# A nanobody interface on a DUF4143 domain

A protein surface that mixes exposed backbone, oily side chains and charges asks several things of a binder at once: it must satisfy hydrogen-bonding groups, cover nonpolar patches and place its own charges with care. The site studied here, a set of strands flanked by helices on a DUF4143 domain-containing protein, posed that problem for a 123-residue nanobody. All structures and binding outcomes below came from computational prediction, and none was measured in an assay.

Target sequence: MDTGMINALGFSFSKNIGKLMENIVAVELLRQKSGSSSRPGIFYWKDHQHREVDFVIRKGTVVSQLIQVCYDINDPKTRERELKSLIRAKSEMGCSDLLVITWDRESVEEYKGNSIRFVPLWKWLQG

Starting nanobody sequence: QVQLQESGGGLVQAGGSLRLSCAASERLSSFKAVGWFRQAPGREREFLAQINSSGGATYYAESVKDRTTISRDNAKNTVYLEMNNLNADDTGIYFCAANRGKGFLTDDTADYWGQGTQVTVSS

Folding the sequences together gives this model.
Amino acid sequence: MDTGMINALGFSFSKNIGKLMENIVAVELLRQKSGSSSRPGIFYWKDHQHREVDFVIRKGTVVSQLIQVCYDINDPKTRERELKSLIRAKSEMGCSDLLVITWDRESVEEYKGNSIRFVPLWKWLQG
Amino acid sequence: QVQLQESGGGLVQAGGSLRLSCAASERLSSFKAVGWFRQAPGREREFLAQINSSGGATYYAESVKDRTTISRDNAKNTVYLEMNNLNADDTGIYFCAANRGKGFLTDDTADYWGQGTQVTVSS
Repeated sequence: MDTGMINALGFSFSKNIGKLMENIVAVELLRQKSGSSSRPGIFYWKDHQHREVDFVIRKGTVVSQLIQVCYDINDPKTRERELKSLIRAKSEMGCSDLLVITWDRESVEEYKGNSIRFVPLWKWLQG
Repeated sequence: QVQLQESGGGLVQAGGSLRLSCAASERLSSFKAVGWFRQAPGREREFLAQINSSGGATYYAESVKDRTTISRDNAKNTVYLEMNNLNADDTGIYFCAANRGKGFLTDDTADYWGQGTQVTVSS
């Protein structure tokens, strides 16, 4: 087995897990919506510069939470992309509840003057 | 008065794609948001996607985000909806909607509605 095949399998595994995590979060958010009388809106956001936020939670006309789902937040390029997108979305929508759902990282960190919570998926699913 | 005119509906085979157009009677920049809803027979109208004038930000309902694209052509005052991999559940009337004062479109915040265009997905 050559090094190129090992790297391709690792990349495919990482991408698959990230999408699985997003799907798990989507299912859980829809479950919470169904149990709520307010029925919050759940949206995907993208701007024309291809910055993305996986989940935008809206209660009434107010955005209450911005959520990124990221398997490998320790990769510097991935981290920069995910956090820049959160900050851009915060600037546009005025939301201060910034969350990154991760595989295993748990912290609260400052990024460009903004407090961002990092919560592992298994813990976020428990509430 | 503001008019929104949808076009591009019709019969589409399952697995196929649609591209709808919404031509506005005013410059798109006069609206805060322009977007699309659909209503399946016997069901409530549901939000699909919108595009905002500021920054060109787009928002998608989670259920359709992976196969849906909203875009605009400011020179033609037109907003487009593309949706791929259609199935029978995508059959319904597709409405264009717009507002001036809110950043999100809902049935309550939409100020203007088109008459709708029928999309029928056959197997």

Residues are numbered sequentially along each chain, without an antibody numbering scheme. At the start, binder Thr58 in CDR2 and Tyr60 in the framework paired backbone to backbone with target Lys46 and Tyr44, while Phe104 in CDR3 lay against target Arg58 and Val63. Each variant was built from, and compared with, the best design so far, called the incumbent.

## The paired strand and its neighbors

In the variant combining Tyr59→Phe in CDR2 with Phe104→Leu in CDR3, predicted recognition of the target was poorer than in the starting design. Phe59 kept the tyrosine's contacts with target Trp45 and Met93. Leu104 still met target Arg58 but exchanged Val63 for Phe43. This comparison could not divide the cost between the lost hydroxyl and the lost ring, and neither replacement was kept.

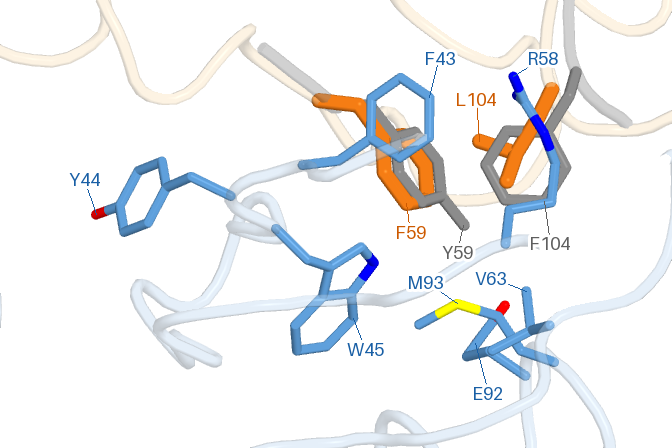
Tyr59→Phe and Phe104→Leu near target Phe43, Trp45, Arg58, Val63 and Met93, with old side chains in gray, new ones in orange and target residues in blue. Here and below, any dashes link polar atoms that lie close in one sampled model; the text follows the consensus of the predictions, so the two can differ.

The Thr58→Glu mutant was expected to bind more avidly than the incumbent. Threonine had hydrogen-bonded to the backbone of target Lys46. Glutamate preserved the main-chain pairing, packed along the lysine and formed a salt bridge with it, a plausible source of the gain. Binder Glu62 also picked up packing and a backbone hydrogen bond with target Ile42. This variant became the incumbent.

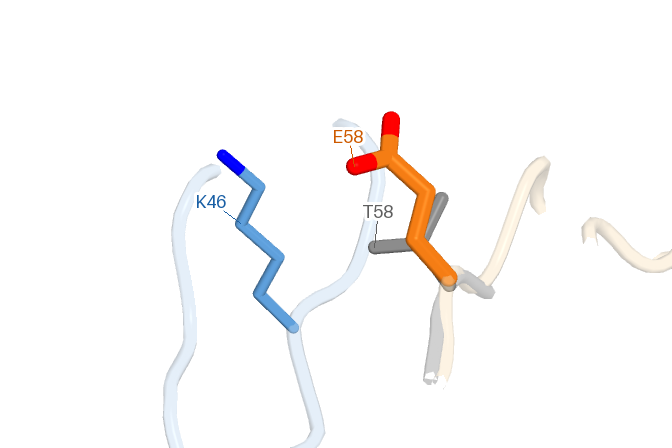
Thr58→Glu beside target Lys46.

Tyr59→Leu was computed to be strongly favorable for binding. The tyrosine had rested on target Trp45 and Met93, whereas leucine packed against Phe43 and Trp45. Those aromatics project from the same face of one strand, and a branched aliphatic side chain probably fitted between them better than a flat ring. Leu59 was carried forward with Glu58.

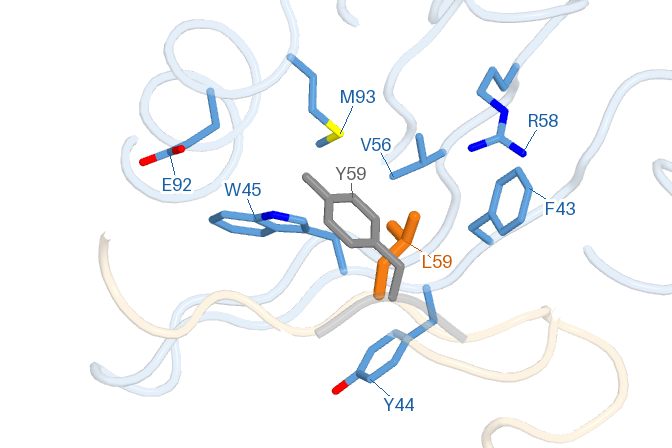
Tyr59→Leu among target Phe43, Trp45 and Met93.

According to the prediction, the Leu59→Phe variant bound worse than the incumbent. Like tyrosine, phenylalanine lay on target Trp45 and Met93 and missed Phe43; binder Phe104 also lost its contact with Met93. The ring's shape, more than tyrosine's hydroxyl, therefore seemed to be the drawback. Leucine stayed.

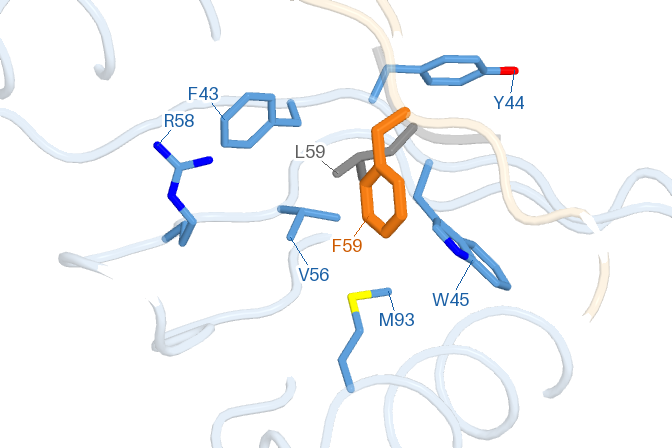
Leu59→Phe with target Phe43, Trp45 and Met93.

With Glu58→Gln and Phe104→Tyr together, modelled recognition fell below the incumbent's. Gln58 kept the backbone pairing and packed on target Lys46, but a neutral amide could not form the salt bridge. Tyr104 left target Arg58, Val63 and Met93 to pack on Thr61 and hydrogen-bond to its backbone. Either loss could have mattered, and the pair was dropped.

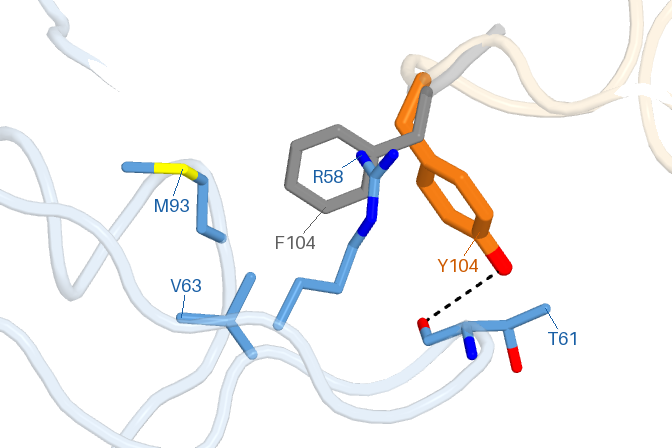
Phe104→Tyr with target Arg58, Thr61, Val63 and Met93.

## CDR2 and CDR3 on either side of the sheet contact

The Gly56→Leu mutant, altered in CDR2, was predicted to bind about as well as the incumbent. Glycine had only grazed target His48, and leucine did little more than brush Asp47 and His48. The added nonpolar bulk apparently found nothing to bury itself against, so Gly56 remained.

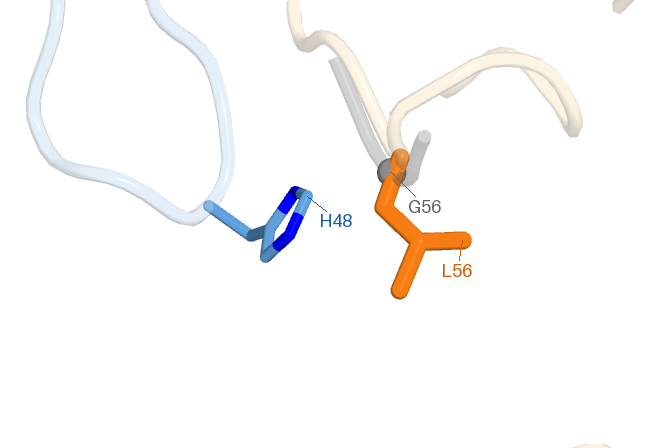
Gly56→Leu near target His48.

Phe104→Val was unfavorable for predicted binding. The phenyl ring had spanned target Arg58, Val63 and Met93, but valine reached only Arg58. Binder Thr106 and Thr109 made new contacts with target Arg58 and Thr61, which evidently did not make up the difference. Hydrophobicity without reach seemed insufficient here, and Phe104 was retained.

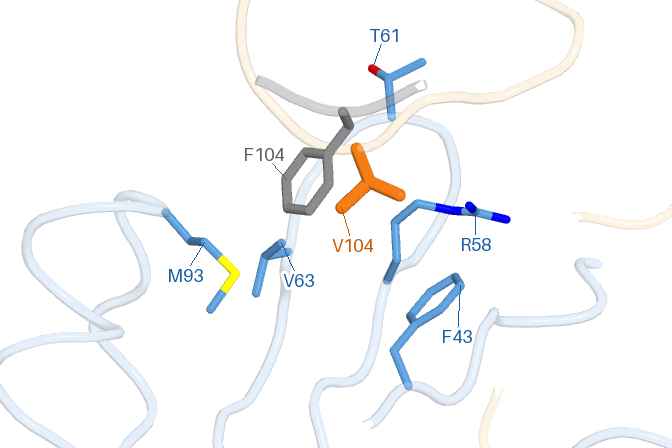
Phe104→Val with target Arg58, Val63 and Met93.

The prediction had the Ala57→Leu variant binding worse than the incumbent. Alanine, in CDR2, had packed on target Trp45, and leucine kept that contact while adding Met93. The contacts did not explain the decline, though crowding by the larger side chain was one possibility. The replacement was set aside.

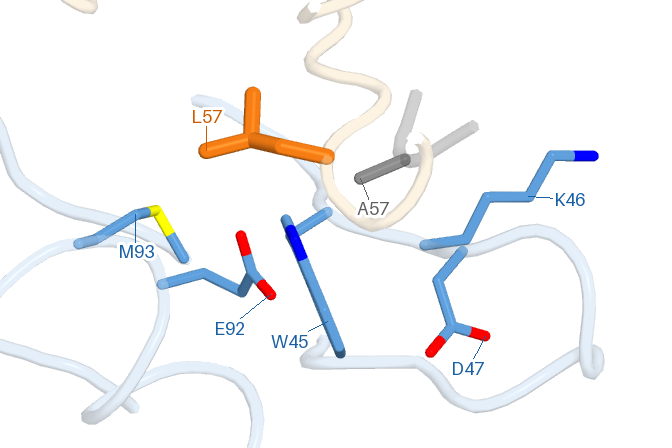
Ala57→Leu near target Trp45 and Met93.

When Leu59→Phe was paired with Leu105→Ile in CDR3, computed recognition was poorer than the incumbent's. Phe59 again traded target Phe43 for Met93, and binder Ala57 and Phe104 lost their respective contacts with Trp45 and Met93. Leu105 had barely reached target Arg58, and isoleucine made no lasting contact. Since Phe59 alone had already been unfavorable, the effect of Ile105 remained unclear. Neither was adopted.

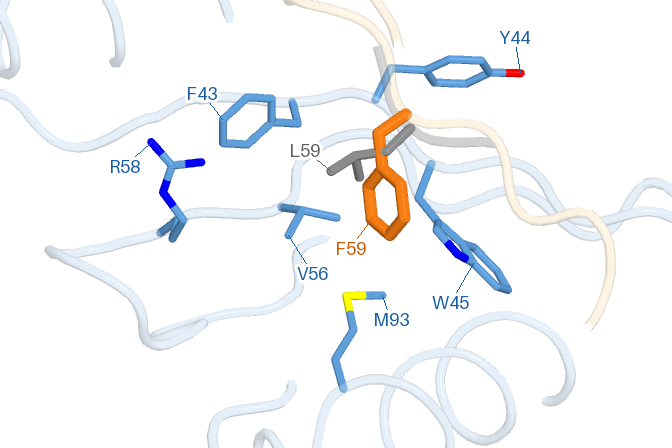
Leu59→Phe, from the paired variant, with target Phe43, Trp45 and Met93.

The Glu58→Leu mutant was expected to bind less avidly than the incumbent. Leucine maintained the backbone hydrogen bond and packed on target Lys46, but gave up the salt bridge. This single replacement suggested that covering the lysine's hydrocarbon stem was no substitute for pairing with its charge. Glu58 stayed.

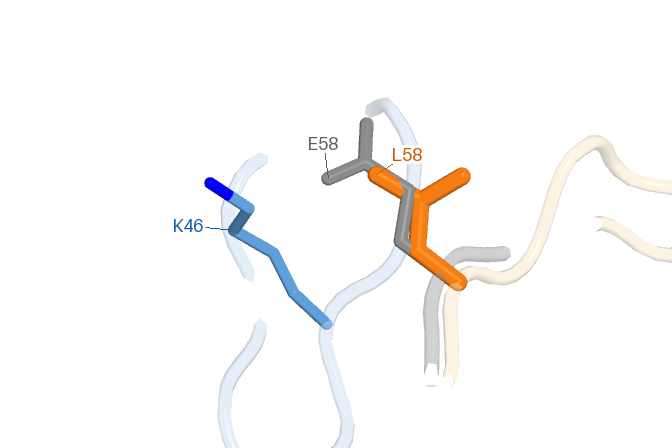
Glu58→Leu beside target Lys46.

Leu59→Ser was strongly unfavorable for binding in the prediction. Where leucine had packed on target Phe43 and Trp45, serine only skimmed Tyr44, Trp45 and Arg58. Binder Ala61 came against Phe43, but the small polar residue at 59 probably left the aromatic patch poorly filled. Leucine was kept.

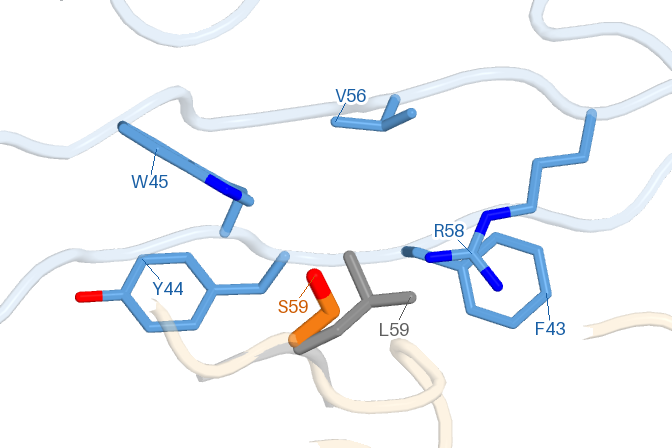
Leu59→Ser with target Phe43, Tyr44, Trp45 and Arg58.

## Where the target's strand meets its helix

According to the prediction, the variant with Ala57→Ser and Gly103→Leu bound better than the incumbent. Ser57 kept alanine's contact with target Trp45, added Asp47 and hydrogen-bonded to Glu92. In CDR3, Gly103 had made no steady contact, whereas leucine packed on target Glu92 and Met93. Both loops now engaged the same helix, one through a hydroxyl and the other through nonpolar surface. Neither replacement was tested alone, so the credit belonged to the pair, which entered the incumbent.

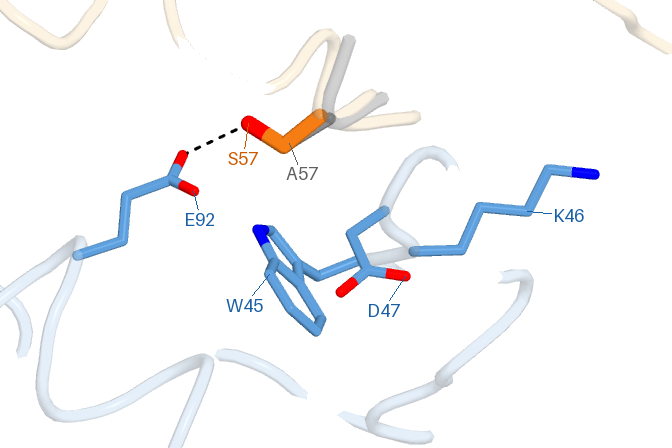
Ala57→Ser with target Trp45, Asp47 and Glu92.

In the Ser57→Arg variant, predicted recognition was poorer than in the new incumbent. Arginine replaced serine's hydrogen bond to target Glu92 with a salt bridge and also hydrogen-bonded to His48. However, it brought positive charge close to target Arg51 and Arg88, and binder Leu103 lost its packing on Glu92. Repulsion and bulk may have outweighed the new bonds. Ser57 remained.

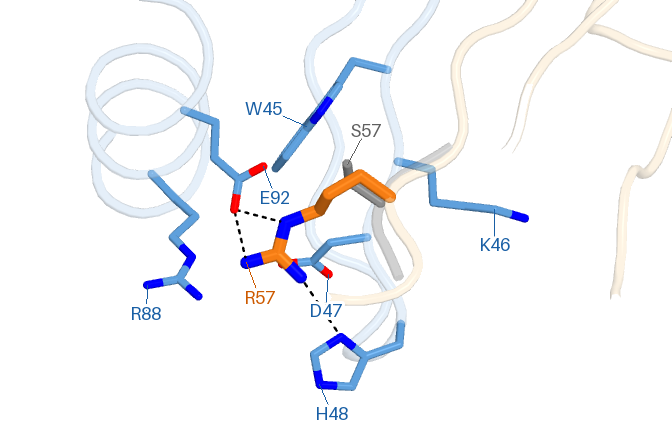
Ser57→Arg with target Asp47, His48, Arg88 and Glu92.

The double mutant Ser57→Ile and Glu58→Asp was expected to bind less avidly than the incumbent. Ile57 packed on target Glu92 and Met93, without serine's hydrogen bond or its contacts with Trp45 and Asp47, while binder Leu103 lost both of those helix residues. Asp58 held the backbone pairing with target Lys46 but formed no salt bridge, perhaps because it was too short. The two effects could not be separated, and both replacements were discarded.

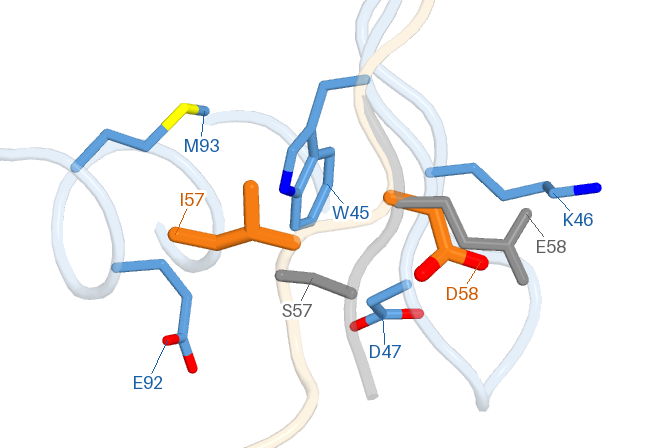
Ser57→Ile and Glu58→Asp with target Trp45, Lys46, Glu92 and Met93.

Phe104→Leu on its own was computed to be unfavorable for binding. Leucine held on to target Arg58 and Val63 but lost Thr61 and Met93, which the ring also covered in this incumbent. New contacts from binder Asn52 to target Glu92 and from Thr106 to Arg58 did not compensate. As with valine, a smaller side chain seemed unable to span the patch, and Phe104 stayed.

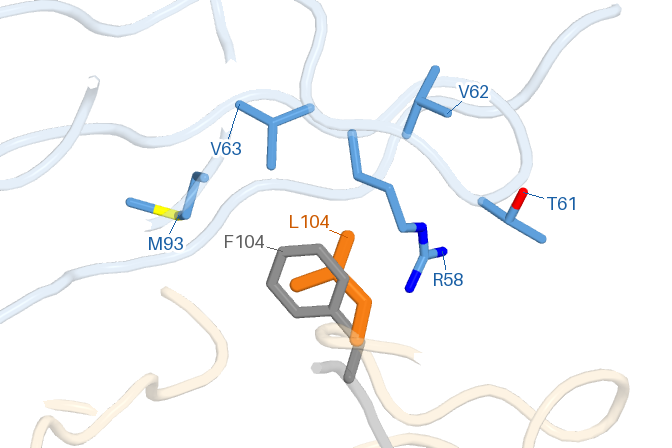
Phe104→Leu with target Arg58, Thr61, Val63 and Met93.

## The CDR2 turn and the strand that follows

The Gly56→Pro variant was predicted to bind much as the incumbent did. In place of glycine's glancing touch, proline packed on target His48 and made a backbone hydrogen bond with it. These contacts brought no clear benefit, in keeping with a peripheral position, and glycine was retained.

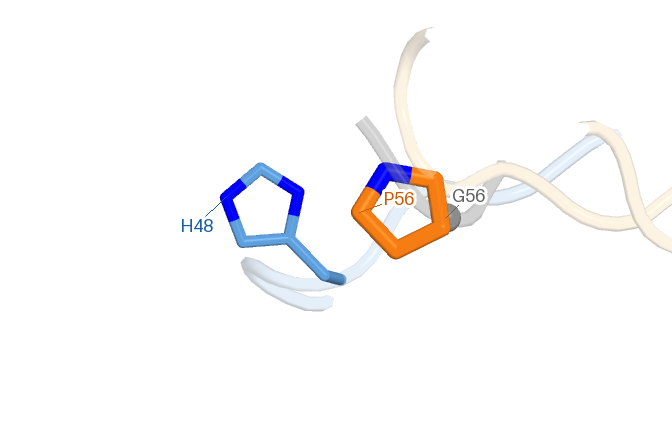
Gly56→Pro beside target His48.

In the Gly55→Arg variant, also altered in CDR2, modelled recognition was about equal to the incumbent's. Glycine had been in marginal contact with target His48. Arginine instead lay against Glu92 without forming a salt bridge, and was probably too exposed to contribute much. It was not carried forward.

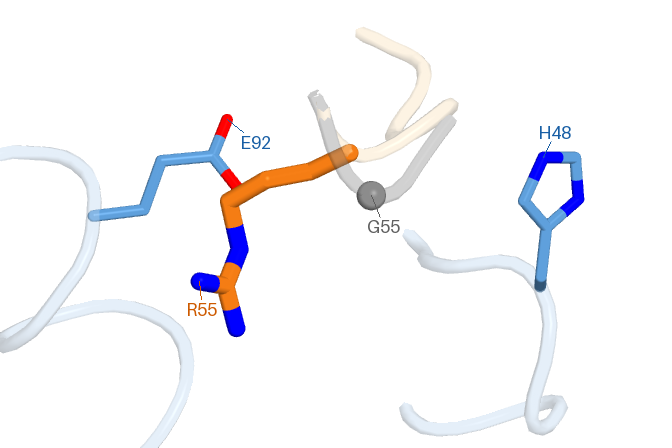
Gly55→Arg with target His48 and Glu92.

The mutant carrying Glu58→Pro and Leu59→His was expected to bind far less avidly than the incumbent. The complex could not be modelled with confidence, so no new contacts could be assigned. Proline lacks both the backbone NH used in strand pairing and the charge that had engaged target Lys46, while histidine put a polar ring where leucine had met Phe43 and Trp45. Either could have disrupted the interface, and neither was kept.

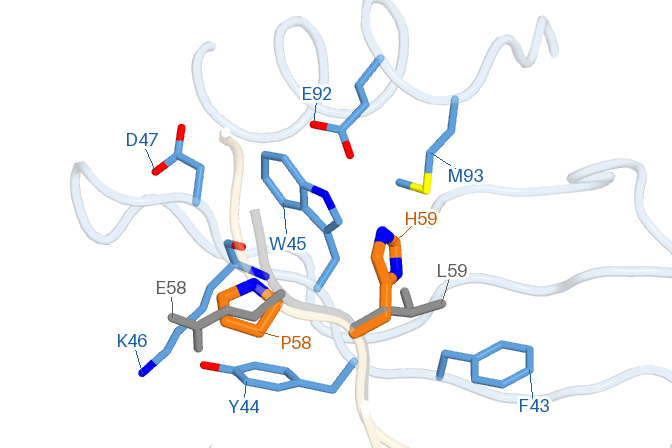
Glu58→Pro and Leu59→His, with the variant laid onto the earlier design's pose near target Phe43, Trp45 and Lys46.

## What this target wants from a binder

The best design overall carried Ala57→Ser, Thr58→Glu, Tyr59→Leu and Gly103→Leu. It was predicted to bind far better than the starting nanobody, with a confidently modelled interface.

Final nanobody sequence: QVQLQESGGGLVQAGGSLRLSCAASERLSSFKAVGWFRQAPGREREFLAQINSSGGSELYAESVKDRTTISRDNAKNTVYLEMNNLNADDTGIYFCAANRGKLFLTDDTADYWGQGTQVTVSS

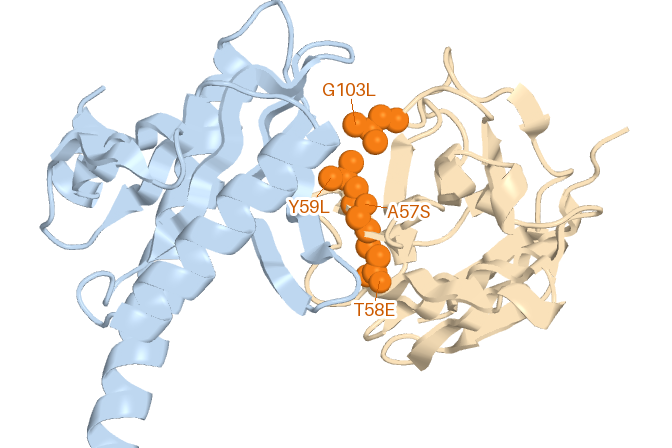
The whole final complex, with the target in pale blue, the binder in pale orange and the side chains that differ from the start as orange spheres.

The predictions favored a binder strand paired with the target's, through the backbones of Glu58, Tyr60 and Glu62 against target Lys46, Tyr44 and Ile42. The framework supplied further contacts that were never varied: binder Phe47 on target Phe43, Lys65 on Tyr44, and Asp66 in a salt bridge with Lys19.

Among the side chains tried, binder position 58 did best with an acid long enough to reach target Lys46, and 59 with a leucine against target Phe43 and Trp45. Position 104 favored phenylalanine, spread across target Arg58, Thr61, Val63 and Met93. A small hydroxyl at 57 together with leucine at 103 suited target Glu92 and Met93, while the replacements at binder positions 55 and 56 made little difference.

The predictions argued against bulky or positively charged residues at 57, loss of the salt bridge at 58, an aromatic ring or a small polar residue at 59, and smaller aliphatic residues at 104. Extra contacts were no guarantee of better predicted binding: the favored side chains matched the shape and charge of their target neighbors while leaving the strand pairing intact.